The target is an acyl carrier protein from Streptomyces.

Target sequence: MTNHPHGQSPVAEGDVVAHLGRLLAEMLELEPELIDPDLPLSAYGIDSMTSTRLTEVLERRYEVSLRPGLLFDRPSIAEVAQEVMALLAPAPGTAAG

Starting binder sequence: SDGLRRIYKRIIDEIVAELFRYLERRIEREAGGDRELYRRKLRDAIRLIRRIYRPLKRIARRILAAQ

Backbone model:
């Protein structure tokens, strides 16, 4: 498997936060600097269609399956990013040994 | 406790979400279909909410630390 080295940096939580912030800013047509990672997404007034589209973009980009009720819990960008990071992480419990 | 911290966060998040909904409804009426005016007022509302959110979180942290 020498032809598939992971020479690039792994996905960092900060990269996911930045990506989500850019997507949200684009959808709302706001400067990215106005997006606060700790502010709940519902505080930007996104509707269910926008929420679904955000979920679909994330699932496709990171090849993860976000739980169906995630956006109903009123997450912030940081919380969504943490969920994505958790799904990208290696299986838990194998490293402790 | 983590449970109390989570309750305070949920209350603060609910407050800012409802404040945004109130401001957006006013902005929609005031803009009267003017898309550029709507966007300018929306930016101002988000800036205001961001300025309120941080002090609210700081106050909650101080209350929790005093427990």
């Amino acid at each position: 498997m020498t032809n598939h080295p992971h020479g690039q940096s792994p996905v960092a939580e900060g990269d996911v936060v930045a990506h989500l912030g850019r997507l949200l800013a684009e959808m709302l047509e706001l400067e990215p600097e106005l997006i606060d990672p700790d502010l709940p997404l519902s505080a930007y007034g996104i509707d269910s269609m926008t929420s679904t589209r955000l979920t679909e973009v994330l699932e496709r980009r990171y090849e993860v399956s976000l739980r169906p009720g995630l956006l109903f819990d009123r997450p912030s960008i940081a919380e969504v990013a943490q969920e994505v990071m958790a799904l990208l992480a290696p299986a838990p419990g194998t490293a402790a040994g | 406790s983590d449970g109390l911290r989570r309750i305070y966060k949920r209350i603060i998040d609910e407050i800012v979400a409802e404040l945004f909904r109130y401001l957006e409804r006013r902005i929609e009426r005031e803009a009267g279909g003017d898309r550029e005016l709507y966007r300018r007022k929306l930016r101002d509302a988000i800036r205001l909410i961001r300025r309120i959110y941080r002090p609210l979180k700081r106050i909650a942290r101080r209350i929790l630390a005093a427990q």

All structures and binding effects described here are computed predictions, not measurements.

## Mutant 1: Lys57→His

With Lys57→His in the binder's second helix, predicted binding is preserved. Histidine is shorter than lysine and usually uncharged, but neither version settles into a reliable position on the target, so there are no contacts to compare. The starting design remains the current lead.

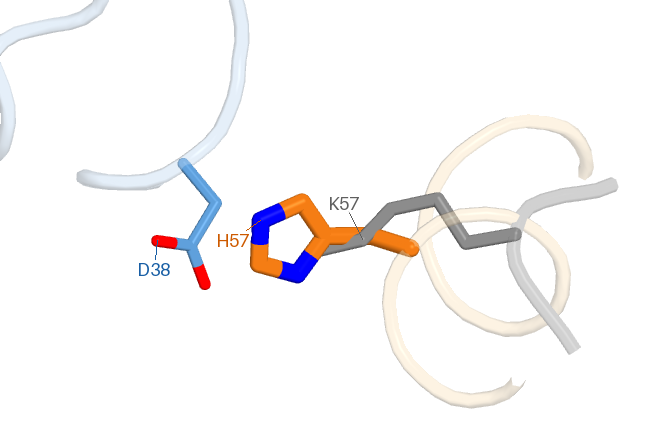
Lys57→His near target Asp38, with the old side chain in gray, the new one in orange and the target in blue. These views use one predicted model apiece and draw its polar contacts as dashes; the text follows the consensus of the predictions, so the two can differ.

## Mutant 2: Val16→Ile and Ile46→Leu

This variant is predicted to bind less tightly than the current lead. Both mutations, one in each helix, exchange similar hydrophobic side chains. With the binding position still uncertain, contacts cannot explain the decline, and both are dropped.

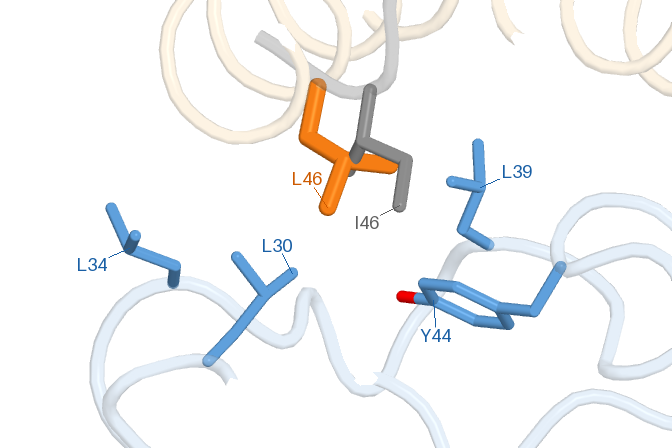
Ile46→Leu with target Leu30, Leu34, Leu39 and Tyr44.

## Mutant 3: Ile52→Thr and Tyr53→His

With Ile52→Thr and Tyr53→His in the second helix, modelled binding appears enhanced. The binder now has a well-defined position, with His53 resting against the target's loop residues Asp38 and Leu39. Thr52 makes no lasting contact. The smaller ring may fit this loop better than tyrosine, though the two mutations cannot be credited separately. This mutant becomes the current lead.

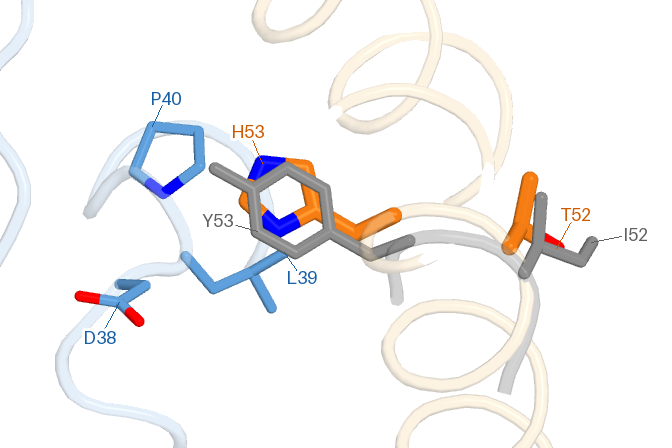
Tyr53→His and Ile52→Thr with target Asp38, Leu39 and Pro40.

## Mutant 4: Arg35→Leu and Leu42→Asp

There is reason to expect that this pair makes binding much weaker. In the lead's second helix, Arg35 forms a salt bridge with target Glu29, and Leu42 lies against target Leu30. The mutant has no dependable binding position. It removes a charge partner and puts an acid beside a hydrophobic residue on an already acidic loop, and either could be responsible. Neither is kept.

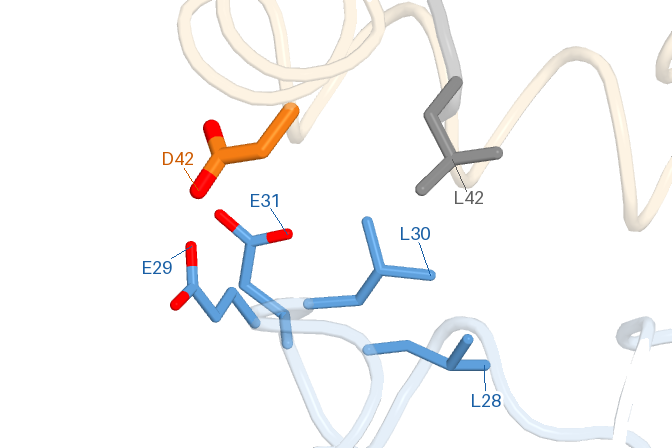
Leu42→Asp, laid onto the earlier design's pose, with target Leu28, Glu29, Leu30 and Glu31.

## Mutant 5: Arg50→Val

The Arg50→Val variant falls far short of the current lead in predicted binding. Arg50 reaches from the second helix to hydrogen-bond with the backbone of target Glu33 while lying against Leu34 and Asp36. Valine is short and has no side-chain donor, which probably explains why the model can no longer place the binder. Arginine stays.

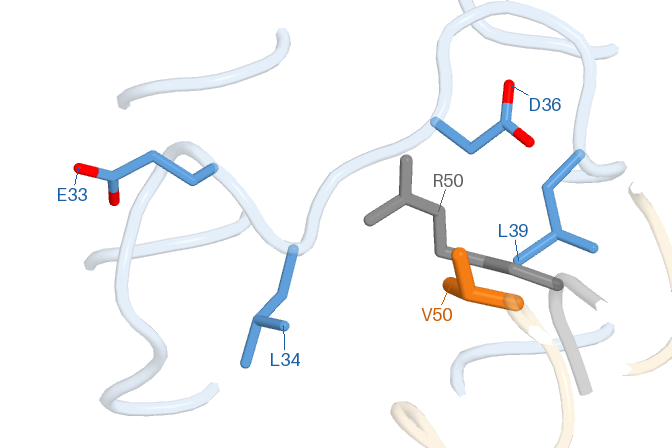
Arg50→Val with target Glu33, Leu34, Asp36 and Leu39.

## Mutant 6: Val16→Ala and Lys57→Arg

With Val16→Ala and Lys57→Arg, predicted binding is enhanced. Val16 pressed on target Leu39 and Pro40, whereas alanine only grazes those two and Ala43. Arg57 keeps lysine's salt bridge to target Asp38 and also packs against that residue.

Nearby, binder Arg54 gains a salt bridge to target Asp36, and His53 shifts from Asp38 to Pro40. Less bulk in the first helix may let the second seat better, or arginine's broad charged tip may suit Asp38. Both mutations enter the current lead.

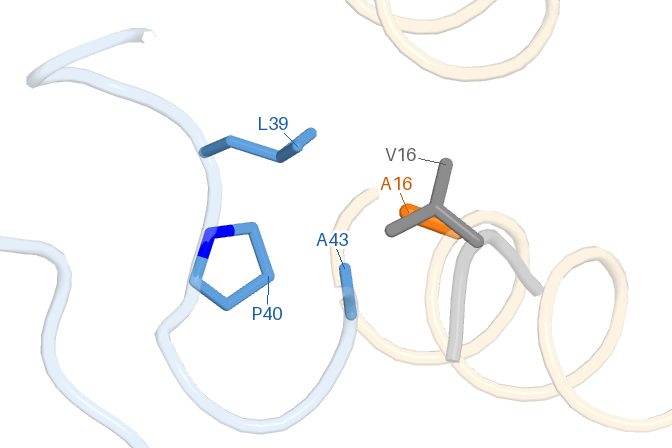
Val16→Ala with target Leu39, Pro40 and Ala43.

## Mutant 7: Asp13→Arg and Arg43→Gln

This variant is expected to bind less tightly than the current lead. Binder Asp13, in the first helix, touches target Pro40. Arg43, in the second, pairs with target Glu31 and leans on Leu34. The mutant's position becomes uncertain, perhaps because neutral glutamine cannot replace the salt bridge, or because arginine is too long at 13. Both are discarded.

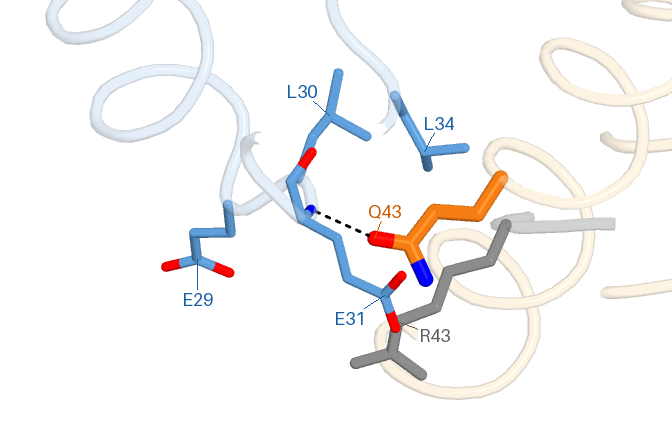
Arg43→Gln with target Glu29, Leu30, Glu31 and Leu34.

## Mutant 8: His53→Trp

In the presence of His53→Trp, computed binding appears greatly diminished. Histidine sits against target Leu39 and Pro40, while the tryptophan mutant finds no convincing fit. Together with the earlier tyrosine, this suggests limited room for a large ring. Histidine stays.

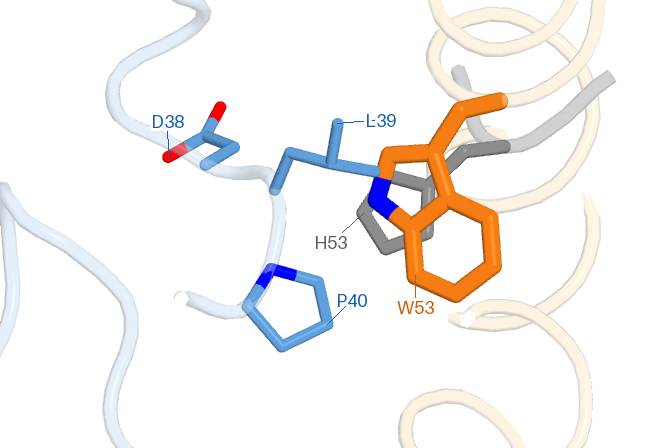
His53→Trp with target Asp38, Leu39 and Pro40.

## Mutant 9: Arg50→Tyr

The model gives reason to expect that Arg50→Tyr makes binding much weaker. In the current lead, Arg50 hydrogen-bonds to the backbone of target Glu33 and Leu34, packs along Leu34 and Asp36, and forms a salt bridge with Asp36. Tyrosine, like valine, leaves the binder without a settled position. Bulk alone seems no substitute for arginine's charge and multiple donors, so the lead is unchanged.

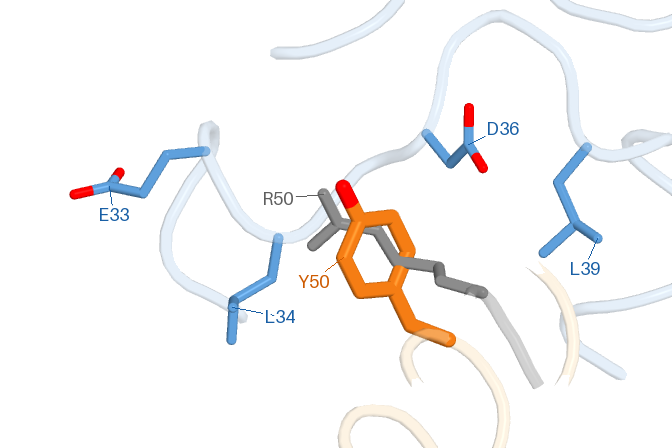
Arg50→Tyr with target Glu33, Leu34, Asp36 and Leu39.

## Mutant 10: Arg10→Lys and Ile49→Lys

This variant's predicted binding badly underperforms the current lead. Binder Arg10 sits near the like charge of target Arg74, and lysine keeps that positive charge. Ile49, in the second helix, covers target Leu39. Putting a charge into that hydrophobic contact is the likelier reason the binding position is lost, though it is not tested alone. Both are dropped.

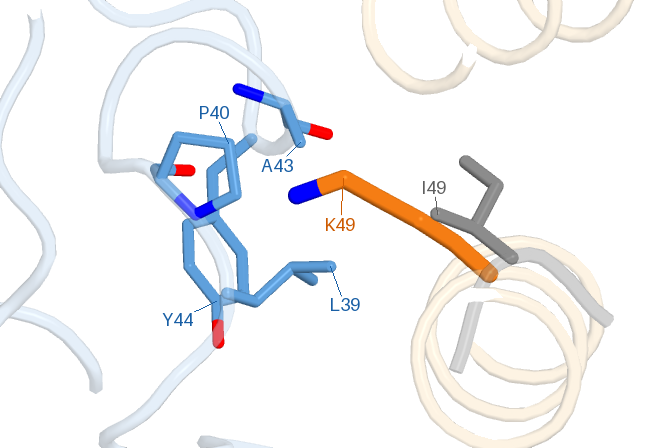
Ile49→Lys, laid onto the earlier design's pose, with target Leu39, Pro40, Ala43 and Tyr44.

## Mutant 11: His53→Val

With His53→Val, predicted binding is sharply diminished. Histidine's contacts with target Leu39 and Pro40 give way to an undefined binding position. Since smaller valine and larger tryptophan both do poorly, this spot seems to want a compact, flat, partly polar ring. The lead keeps histidine.

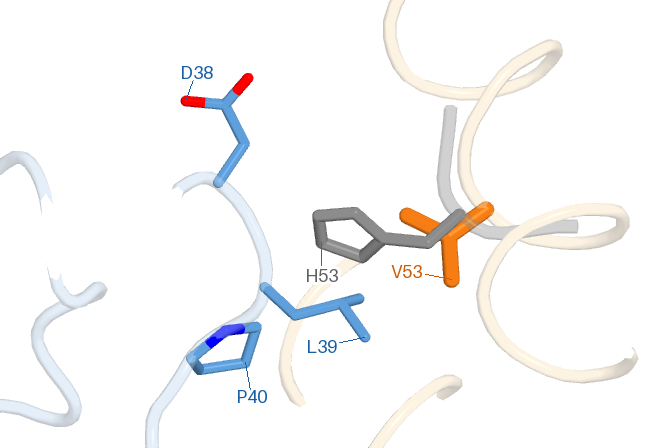
His53→Val with target Asp38, Leu39 and Pro40.

## Mutant 12: Ile46→Met

The Ile46→Met variant is predicted to bind far less tightly than the current lead. Binder Ile46 nestles against target Tyr44, but with methionine the model cannot dock the binder reliably. Hydrophobicity alone appears insufficient, and methionine's flexible chain may offer a less definite packing surface. The mutation is rejected.

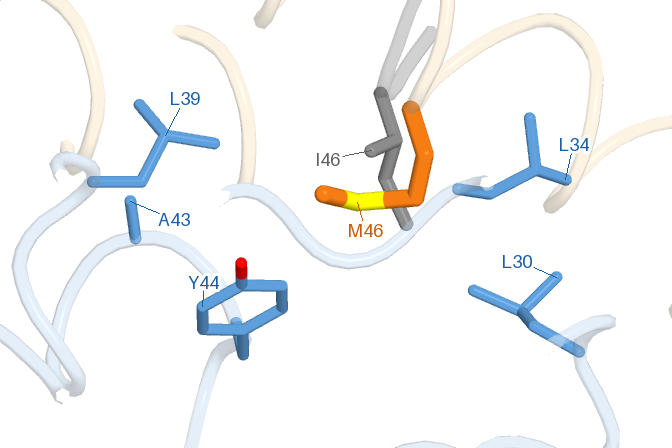
Ile46→Met with target Leu30, Leu34, Leu39, Ala43 and Tyr44.

## Mutant 13: Asp13→Tyr

In the presence of Asp13→Tyr, modelled binding appears greatly diminished. The binder's contact with target Pro40 disappears along with any clear binding position. Both replacements tried here, arginine and tyrosine, are larger than aspartate and lack its negative charge, so size or charge could matter. Aspartate stays.

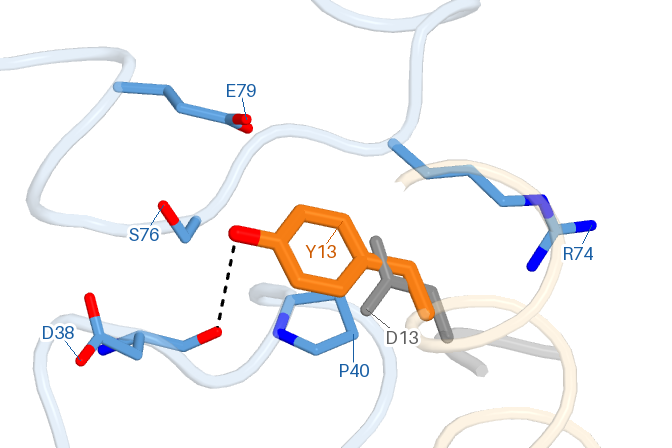
Asp13→Tyr with target Asp38, Pro40, Arg74, Ser76 and Glu79.

## Mutant 14: Pro55→Glu

Pro55→Glu is expected to make binding much stronger. Neither residue has a steady contact with the target, so contacts do not explain the gain. However, proline lacks a backbone amide hydrogen and tends to kink helices. Glutamate may steady the stretch of the second helix that presents His53, Arg54 and Arg57. This mutant becomes the current lead.

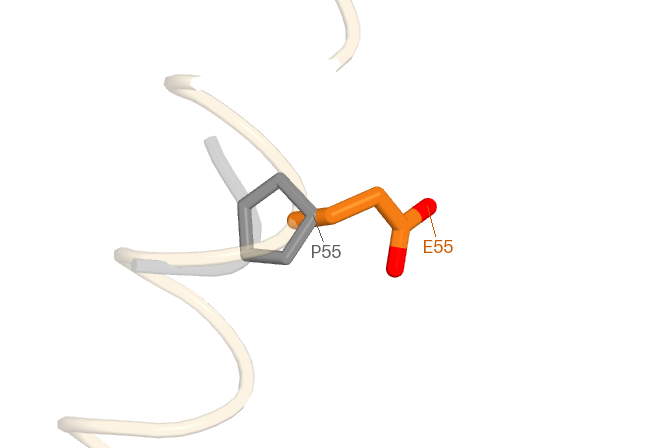
Pro55→Glu, with no target residue close enough to be drawn.

## Mutant 15: Lys9→His and Arg54→His

This variant underperforms the current lead in predicted binding. Binder Lys9 formed a salt bridge with target Glu79, and Arg54 one with target Asp36. Neither histidine keeps a steady contact, probably for lack of reach and charge. Binder Arg50 picks up a bridge to Asp36, but Arg57 loses its hold on Asp38. Neither mutation is kept.

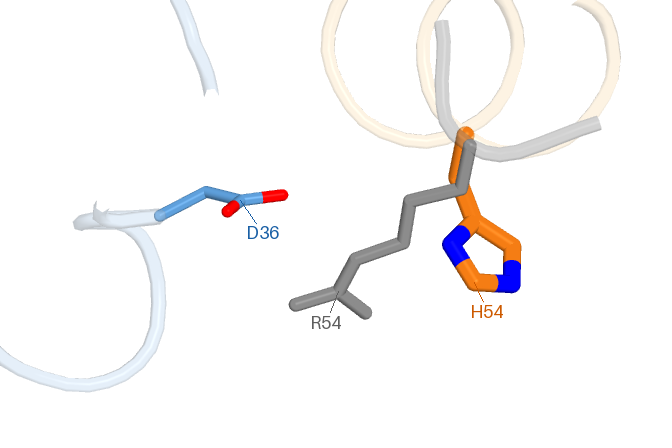
Arg54→His with target Asp36.

## Mutant 16: Ala17→Thr

With Ala17→Thr in the first helix, predicted binding is enhanced. Alanine simply touched target Ser42. Threonine keeps that packing and adds a hydrogen bond to the serine, a likely source of the gain from little extra bulk. Thr17 joins the current lead.

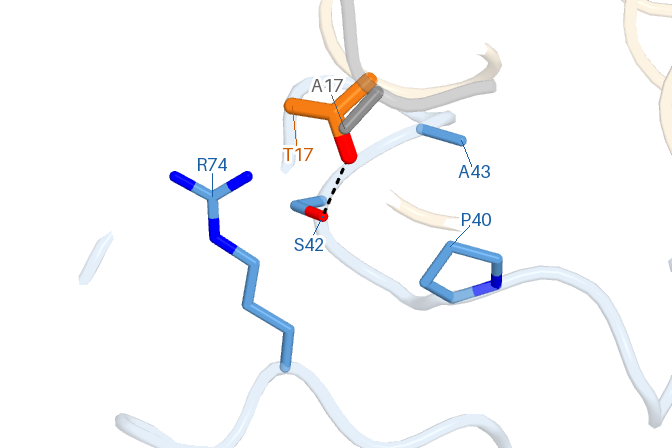
Ala17→Thr with target Pro40, Ser42, Ala43 and Arg74.

## Mutant 17: Ile46→Tyr and Arg47→Val

This variant is predicted to bind about as tightly as the current lead. Tyr46 retains isoleucine's packing on target Leu30 and Tyr44 and adds a hydrogen bond to the Tyr44 backbone. Val47 hardly reaches target Leu34, where arginine packed, and binder Arg50 loses its bond to the Leu34 backbone. Gains and losses may cancel, and the lead is unchanged.

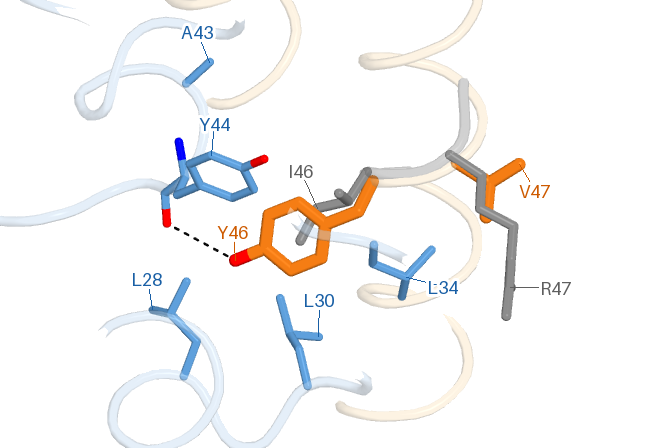
Ile46→Tyr and Arg47→Val with target Leu28, Leu30, Leu34, Ala43 and Tyr44.

## Mutant 18: Phe20→Gln and Ile27→Ala

With these two first-helix mutations, computed binding appears unaffected. Gln20 covers target Ala43, Tyr44 and Gly45 as phenylalanine did, and position 27 has no steady contact before or after. Binder Arg35 loses its salt bridge to target Glu29 at no clear net cost. Neither mutation is adopted.

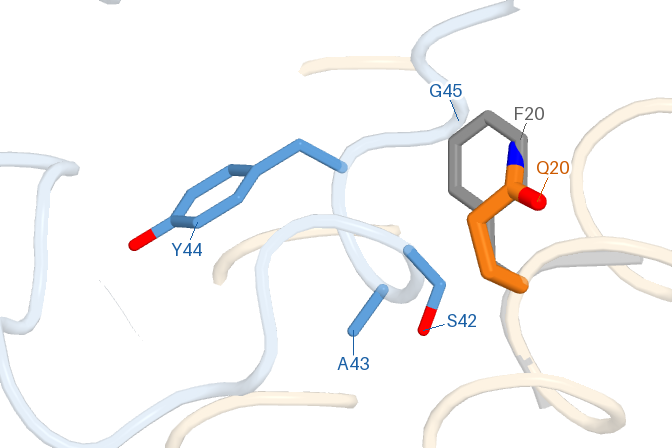
Phe20→Gln with target Ser42, Ala43, Tyr44 and Gly45.

## Mutant 19: Phe20→Gln

Phe20→Gln alone is expected to make binding neither stronger nor weaker. Glutamine packs on target Ala43 and Gly45 but here misses Tyr44, and binder Arg50 loses its hydrogen bond to the Leu34 backbone. This patch apparently does not require an aromatic ring. With no gain, the lead keeps phenylalanine.

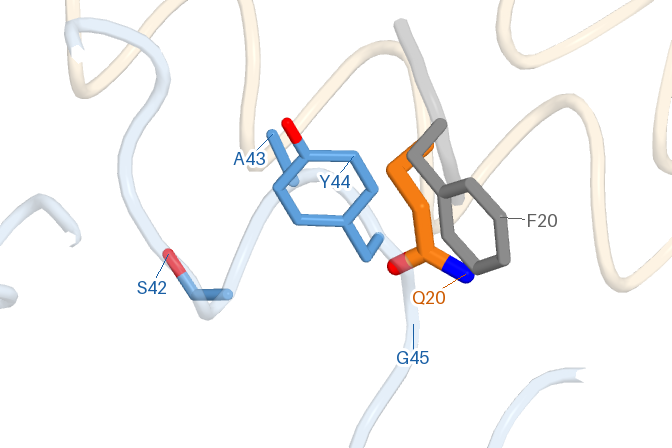
Phe20→Gln on its own, with target Ser42, Ala43, Tyr44 and Gly45.

## What this target wants

The best design is mutant 16, carrying Val16→Ala, Ala17→Thr, Ile52→Thr, Tyr53→His, Pro55→Glu and Lys57→Arg. Its interface is modelled with confidence, and its predicted binding is far better than the starting design's.

Final sequence: SDGLRRIYKRIIDEIATELFRYLERRIEREAGGDRELYRRKLRDAIRLIRRTHRELRRIARRILAAQ

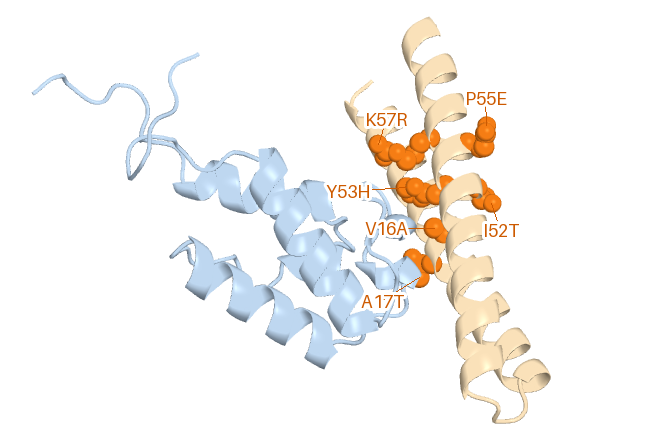
The final complex, with the target in pale blue, the binder in pale orange and side chains that differ from the start as orange spheres.

The predictions favor a proline-free second helix that lines up arginines along the target's acidic surface. Binder Arg35, Arg43, Arg54 and Arg57 pair with target Glu29, Glu31, Asp36 and Asp38, respectively, although the first bridge seems dispensable. Arg39 and Arg50 hydrogen-bond to the target's backbone, and Arg50 tolerates neither replacement tried.

Alongside these charges, the models favor close packing: binder Ile46 on target Leu30 and Tyr44, Ile49 on Leu39, and His53 on Leu39 and Pro40. Tyrosine can serve at 46, at least alongside Val47.

On the first helix, they favor small residues at 13 and 16 near target Pro40, and threonine at 17 to hydrogen-bond with Ser42. Binder Lys9 and Glu14 add salt bridges to target Glu79 and Arg74, while position 20 accepts phenylalanine or glutamine.

The predictions argue against tyrosine at 13, methionine at 46, and replacing Arg50 or His53. Less certainly, since the evidence comes from paired mutations, they also disfavor charges at the hydrophobic positions 42 and 49, and trading away the positive side chains at 9, 43 and 54.